# Substitutions in a minibinder against an Lrp/AsnC family regulator

The target is an Lrp/AsnC family transcriptional regulator from Alphaproteobacteria.

Target sequence: MALVFVQFRCTPGTTYAVADAIWDREVVSEMYSTSGDYDLIAKVYIPDDQDSGHYLSSKLFDIPDIQRTLTTMTFKAF

Starting binder: SVASYERAAERLEALADRVVERYEAGGRDIEEAERVLSRLESLFDELMERAERRGAGGEEGRRLMRLAERLLKAIPRVNKVLFRLRNS

Here is the predicted structure of the unmutated complex.
Amino acid sequence: MALVFVQFRCTPGTTYAVADAIWDREVVSEMYSTSGDYDLIAKVYIPDDQDSGHYLSSKLFDIPDIQRTLTTMTFKAF
Amino acid sequence: SVASYERAAERLEALADRVVERYEAGGRDIEEAERVLSRLESLFDELMERAERRGAGGEEGRRLMRLAERLLKAIPRVNKVLFRLRNS
């Protein structure tokens, strides 16, 4: 499995609704609210037989009120 | 052994199912959900570590990885319950 982190910027006032929708997709292992330009950070494990961009867009990015995403790919754990 | 990990995973999946079912029936036991999540996360981390040590190409490594993938299906379900209990 590949590990990625996804940050979400939400329409003001919608962060809890977006977080609930993200949890409902049942693909995120951990998620936290954050300060700064983004409102949420999620930890996602992607099956090795899936394209990461397609997996994330088909599973998560159609949720209403997501204004921006930033995906950080990981390669090796230390 | 892989067999003992499989039994532990099956037990934790059943506990996760129970957490979800009790919540859907109106239950609000946050402490049970937290205990189940903690155990799920601990076993998942151990499975990932052991699978890496055994190598991705080996039979045992693949079996351990499949068990880890099963737990990843349960973890978000329990987290969803916890999120909802804590926020609505």

All structures and effects described here come from computational prediction, not measurement, and may not reflect real binding.

## N79L + F83N

With N79L + F83N on the binder, predicted affinity falls far below that of the parent sequence, the best design so far. In the parent's third helix, Asn79 lies against target Trp23 and hydrogen-bonds to the Ser29 backbone, while Phe83 covers target Tyr16, Ala19, Asp20 and Trp23. Leucine cannot make that bond, and asparagine offers little nonpolar surface. The mutant has no reliable docked structure, and either substitution could be responsible.

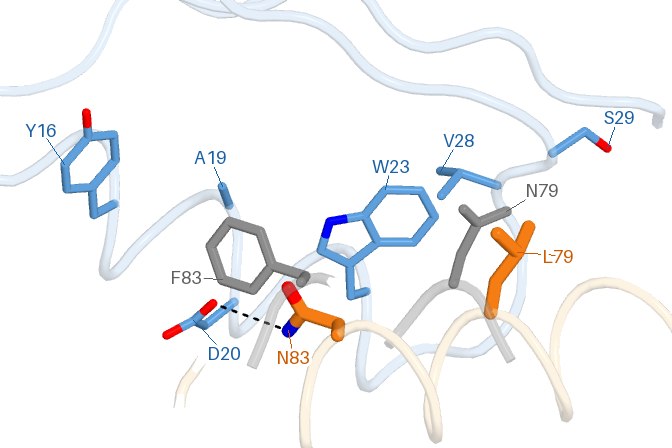
N79L + F83N near target Tyr16, Ala19, Asp20, Trp23, Val28 and Ser29, with old side chains gray, new ones orange and target residues blue. Throughout, dashed lines are the polar contacts of just the one model drawn; a bond that most other predictions lack is treated as absent in the text.

## R77N + K80I

Introducing R77N + K80I sharply lowers the binder's predicted affinity. In helix 3, Arg77 rests against target Glu26, and Lys80 contacts target Trp23 and Asp24 while forming salt bridges with Asp24 and Glu26. The mutant cannot be placed with confidence, plausibly because two positive charges have vanished beside an acidic patch.

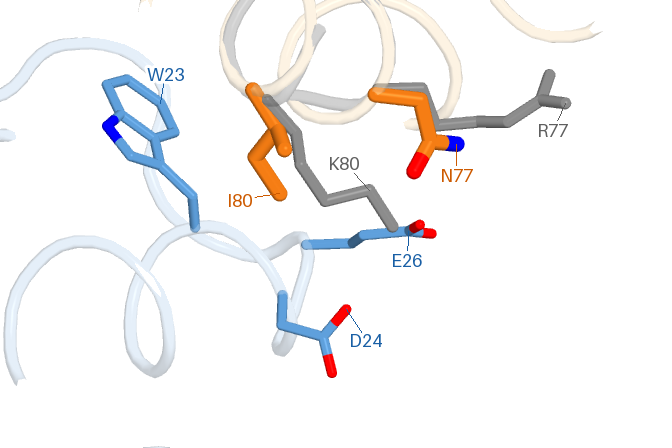
R77N + K80I laid onto the parent's pose, beside target Trp23, Asp24 and Glu26.

## F83S

If F83S is engineered into this binder, the target is expected to find it a much looser partner. Where phenylalanine spreads across the target helix, serine only grazes Trp23, and binder Asn87 also loses target Tyr16. This single substitution suggests that the site needs a broad nonpolar side chain.

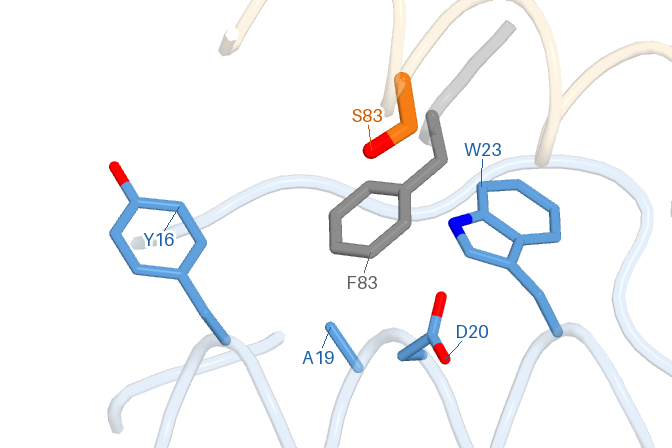
F83S with target Tyr16, Ala19, Asp20 and Trp23.

## P76I

With P76I, binding is predicted to improve. Pro76, in binder helix 3, contacts only target Glu26, whereas isoleucine also reaches along the strand to Val27, Val28 and Ser29. The added packing, and perhaps the removal of a helix-distorting proline, apparently outweighs lost packing between binder Arg77 and target Glu26 and between binder Lys80 and target Asp24. This mutant becomes the parent sequence.

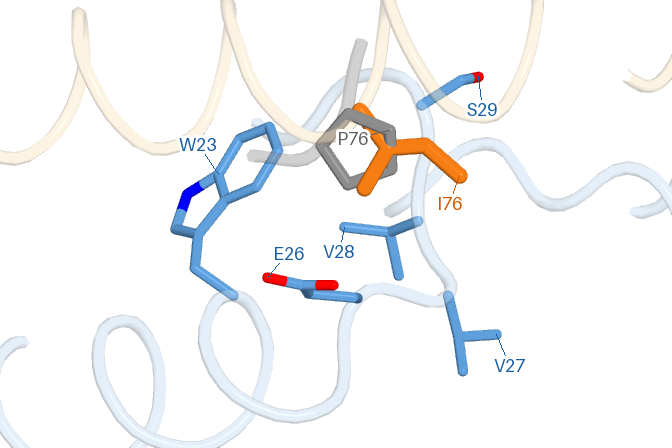
P76I with target Trp23, Glu26, Val27, Val28 and Ser29.

## F44L

The F44L mutant has a much lower computed affinity than the parent. Phe44, in binder helix 2, sits against target Met1 and Tyr45. Leucine loses Met1 and scarcely reaches Tyr45, so hydrophobicity alone seems insufficient here.

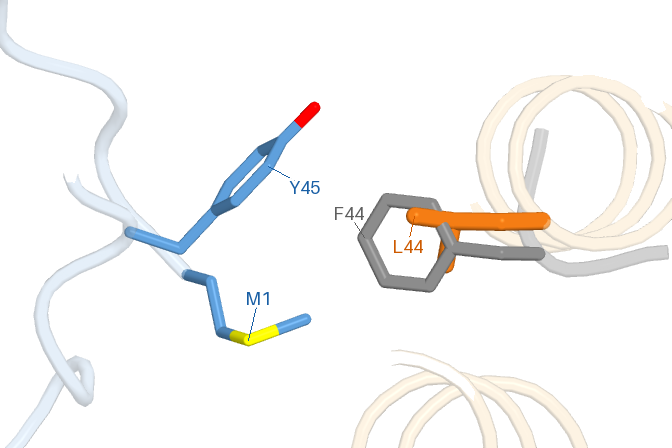
F44L with target Met1 and Tyr45.

## S42R + L85I

Introducing S42R + L85I leaves predicted affinity about the same. Neither position, in binder helices 2 and 3 respectively, makes lasting contact with the target before or after, which probably explains the tolerance. The parent is kept.

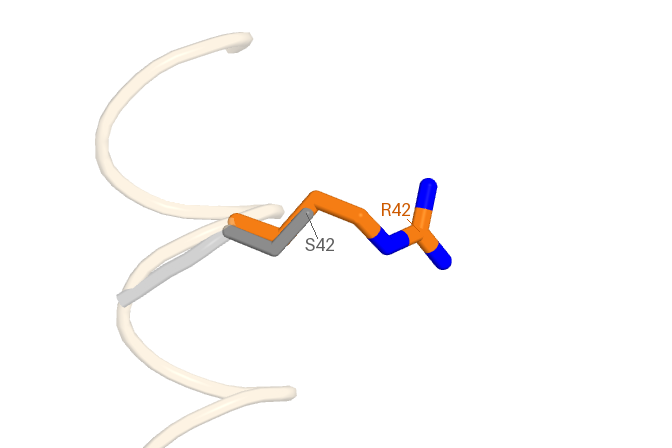
S42R, with no target residue close enough to be drawn.

## K80E

If the binder carries K80E, the target should find it a far weaker partner, according to the prediction. Lys80 lies against target Trp23 and pairs with Asp24 and Glu26. Glutamate would bring a negative charge to those carboxylates, and no dependable complex emerges. Together with the mutant containing K80I, this points to a need for positive charge.

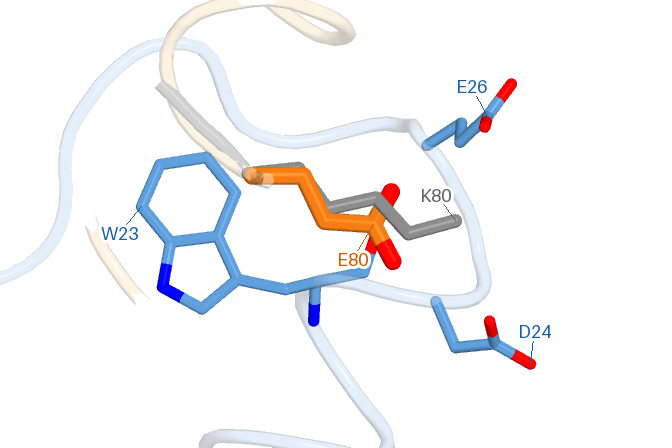
K80E laid onto the parent's pose, beside target Trp23, Asp24 and Glu26.

## M65F + I76F

With M65F + I76F, modelled binding is severely compromised. In binder helix 3, Met65 nestles against target Met1, which the stiffer phenylalanine hardly touches. Phe76 keeps the contacts of isoleucine, from target Glu26 through Ser29. The weakened Met1 contact is one candidate cause, but an awkward fit of the ring at 76 cannot be excluded.

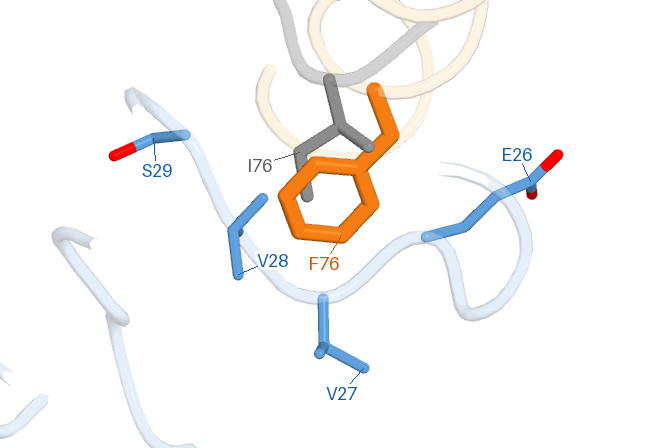
I76F with target Glu26, Val27, Val28 and Ser29.

## E41N + F44K

E41N + F44K on the binder gives a lower predicted affinity than the parent's. In helix 2, Asn41 removes a like-charge approach to target Glu30 and makes no lasting contact itself. Lys44 loses target Met1 and only brushes Tyr45. Any relief of repulsion seems too small to offset the missing aromatic ring.

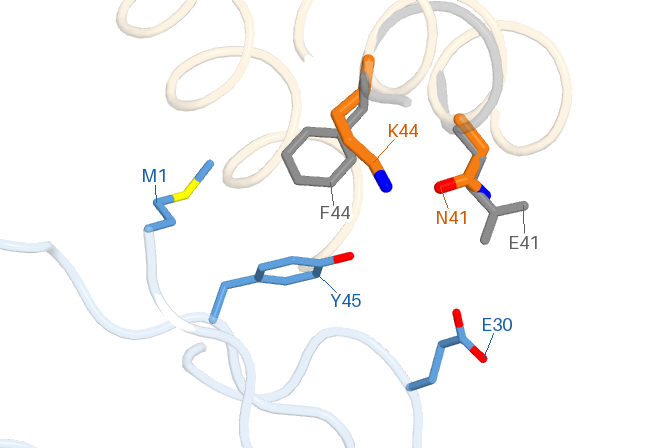
E41N + F44K with target Met1, Glu30 and Tyr45.

## F44T

Introducing F44T lowers the binder's expected affinity. The short threonine holds neither target Met1 nor Tyr45. Binder Met48 shifts its contact from Met1 to Tyr45, and binder Met65 also loses Met1, suggesting that Phe44 helps organize this nonpolar cluster. The contacts do not explain why threonine costs less than leucine.

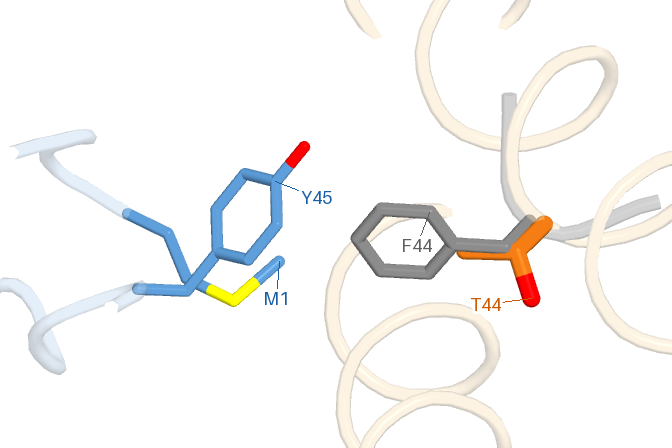
F44T with target Met1 and Tyr45.

## M48I + I76W

If M48I + I76W is built into the binder, the target is predicted to find it a much looser partner. In binder helix 2, the shorter, branched Ile48 retains little of methionine's contact with target Met1. Trp76 still meets target Glu26, Val27 and Val28 but loses Ser29. As with M65F + I76F, a bulky ring at 76 coincides with a weaker hold on Met1, so the causes cannot be separated.

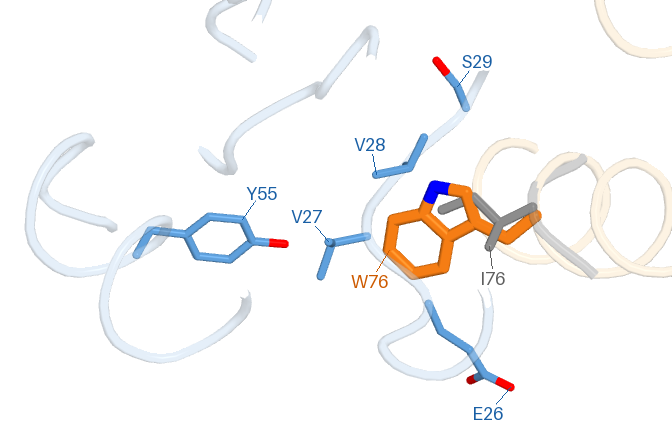
I76W with target Glu26, Val27, Val28, Ser29 and Tyr55.

## I75L + R84K

With I75L + R84K, both in binder helix 3, binding is expected to improve. Ile75 only skims target Ser29 in the parent, whereas leucine settles against it. Lys84 preserves arginine's salt bridges to target Asp20 and Asp24. Elsewhere, binder Met48 gains target Tyr45, and binder Lys80 regains its packing against Asp24. The interface appears to seat more closely, although neither substitution can be credited alone. Both join Ile76 in the new parent sequence.

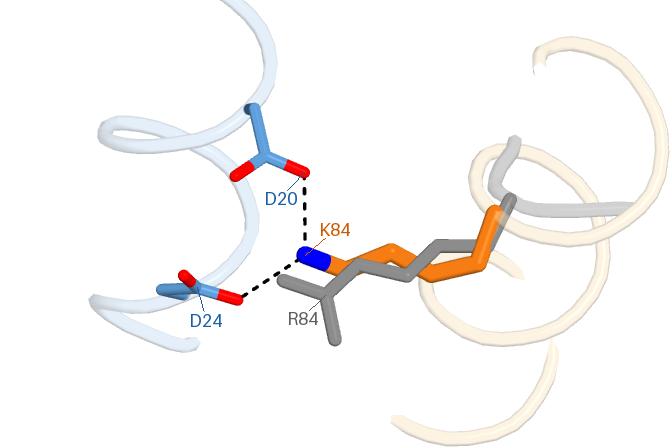
R84K with target Asp20 and Asp24.

## F44M

The F44M mutant falls far below the parent in computed affinity. Methionine maintains contact with target Tyr45 but not Met1. Every replacement for binder Phe44 has lost Met1, which suggests that the flat ring matters because it engages both residues at once.

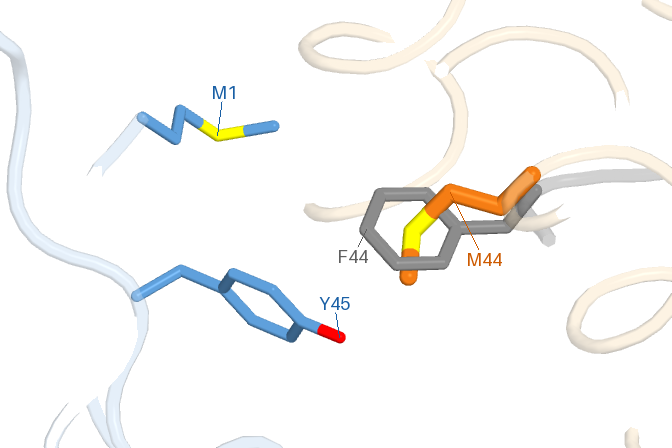
F44M with target Met1 and Tyr45.

## M48E + N79I

Introducing M48E + N79I greatly lowers predicted affinity. Glu48 brings charge into the nonpolar cluster and keeps only marginal contact with target Met1 and Tyr45. Ile79 lies against target Trp23 and Ser29 but cannot form asparagine's hydrogen bond to the backbone. Binder Leu75 also loses target Ser29, binder Phe83 loses Ala19, and binder Glu41 no longer approaches Glu30. Either substitution could drive this wider rearrangement.

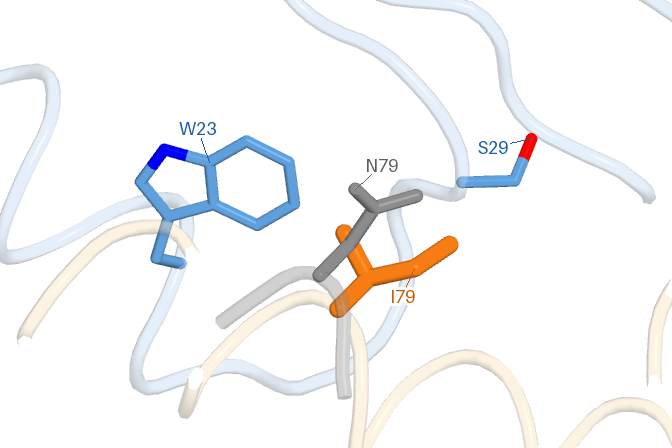
N79I with target Trp23 and Ser29.

## K73Q + S88A

If K73Q + S88A is engineered into the binder, the target is expected to find it an essentially unchanged partner. Lys73, in helix 3, has no persistent target contact, and glutamine only grazes target Glu26. Position 88, at the binder's tail, stays clear of the target with either residue. The parent is kept.

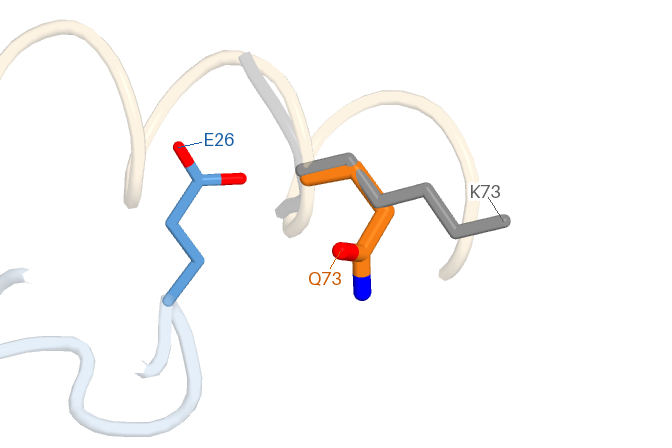
K73Q with target Glu26.

## L72Y

With L72Y, predicted binding is badly compromised. Leu72, in binder helix 3, contacts target Met1 and Tyr45. Tyrosine keeps both, adds Ser29, and hydrogen-bonds to the target backbone at Val27, Ser29 and Tyr45. However, binder Ile76 loses target Val28 and Ser29. The larger ring may crowd its neighbor off the strand, and the new hydrogen bonds apparently do not compensate.

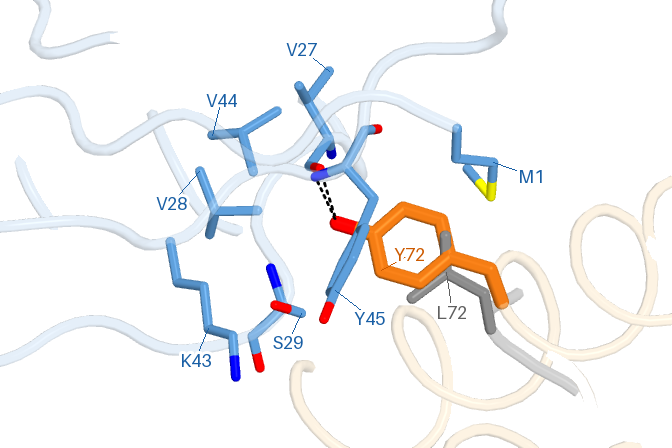
L72Y with target Met1, Val27, Val28, Ser29, Lys43, Val44 and Tyr45.

## The resulting design

The best design carries I75L + P76I + R84K. It is predicted to bind far better than the starting binder, with a confidently modelled interface.

Final binder: SVASYERAAERLEALADRVVERYEAGGRDIEEAERVLSRLESLFDELMERAERRGAGGEEGRRLMRLAERLLKALIRVNKVLFKLRNS

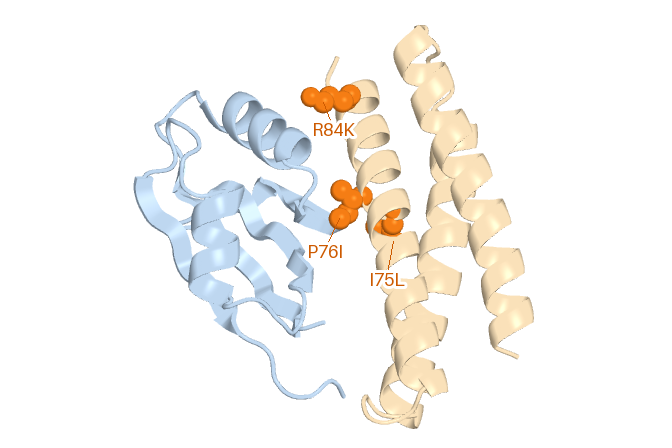
The whole final complex, with the target pale blue, the binder pale orange and side chains that differ from the start as orange spheres.

## What this target wants from a binder

Around target Met1 and Tyr45, the predictions favor a nonpolar cluster of binder Phe44, Met48, Met65 and Leu72. Single substitutions support Phe44 and Leu72, while the methionines are changed only in double mutants.

Along the target stretch from Glu26 to Ser29, they favor aliphatic side chains, with isoleucine at binder position 76 and, less certainly, leucine at 75. Binder Asn79 supplies a hydrogen bond to the Ser29 backbone and is probably worth keeping.

Against the target helix, they favor a broad ring at binder position 83, covering Ala19, Asp20 and Trp23. Positive charge suits binder position 80, facing Asp24 and Glu26, and apparently position 84, facing Asp20 and Asp24.

The predictions argue against replacing Phe44, shrinking Phe83, making position 80 acidic or enlarging Leu72 to tyrosine. Aromatic residues at 76 and nonpolar ones at 79 are also suspect, though each appears only alongside another substitution. Binder positions 42, 73, 85 and 88 tolerate the changes tried but offer no predicted gain.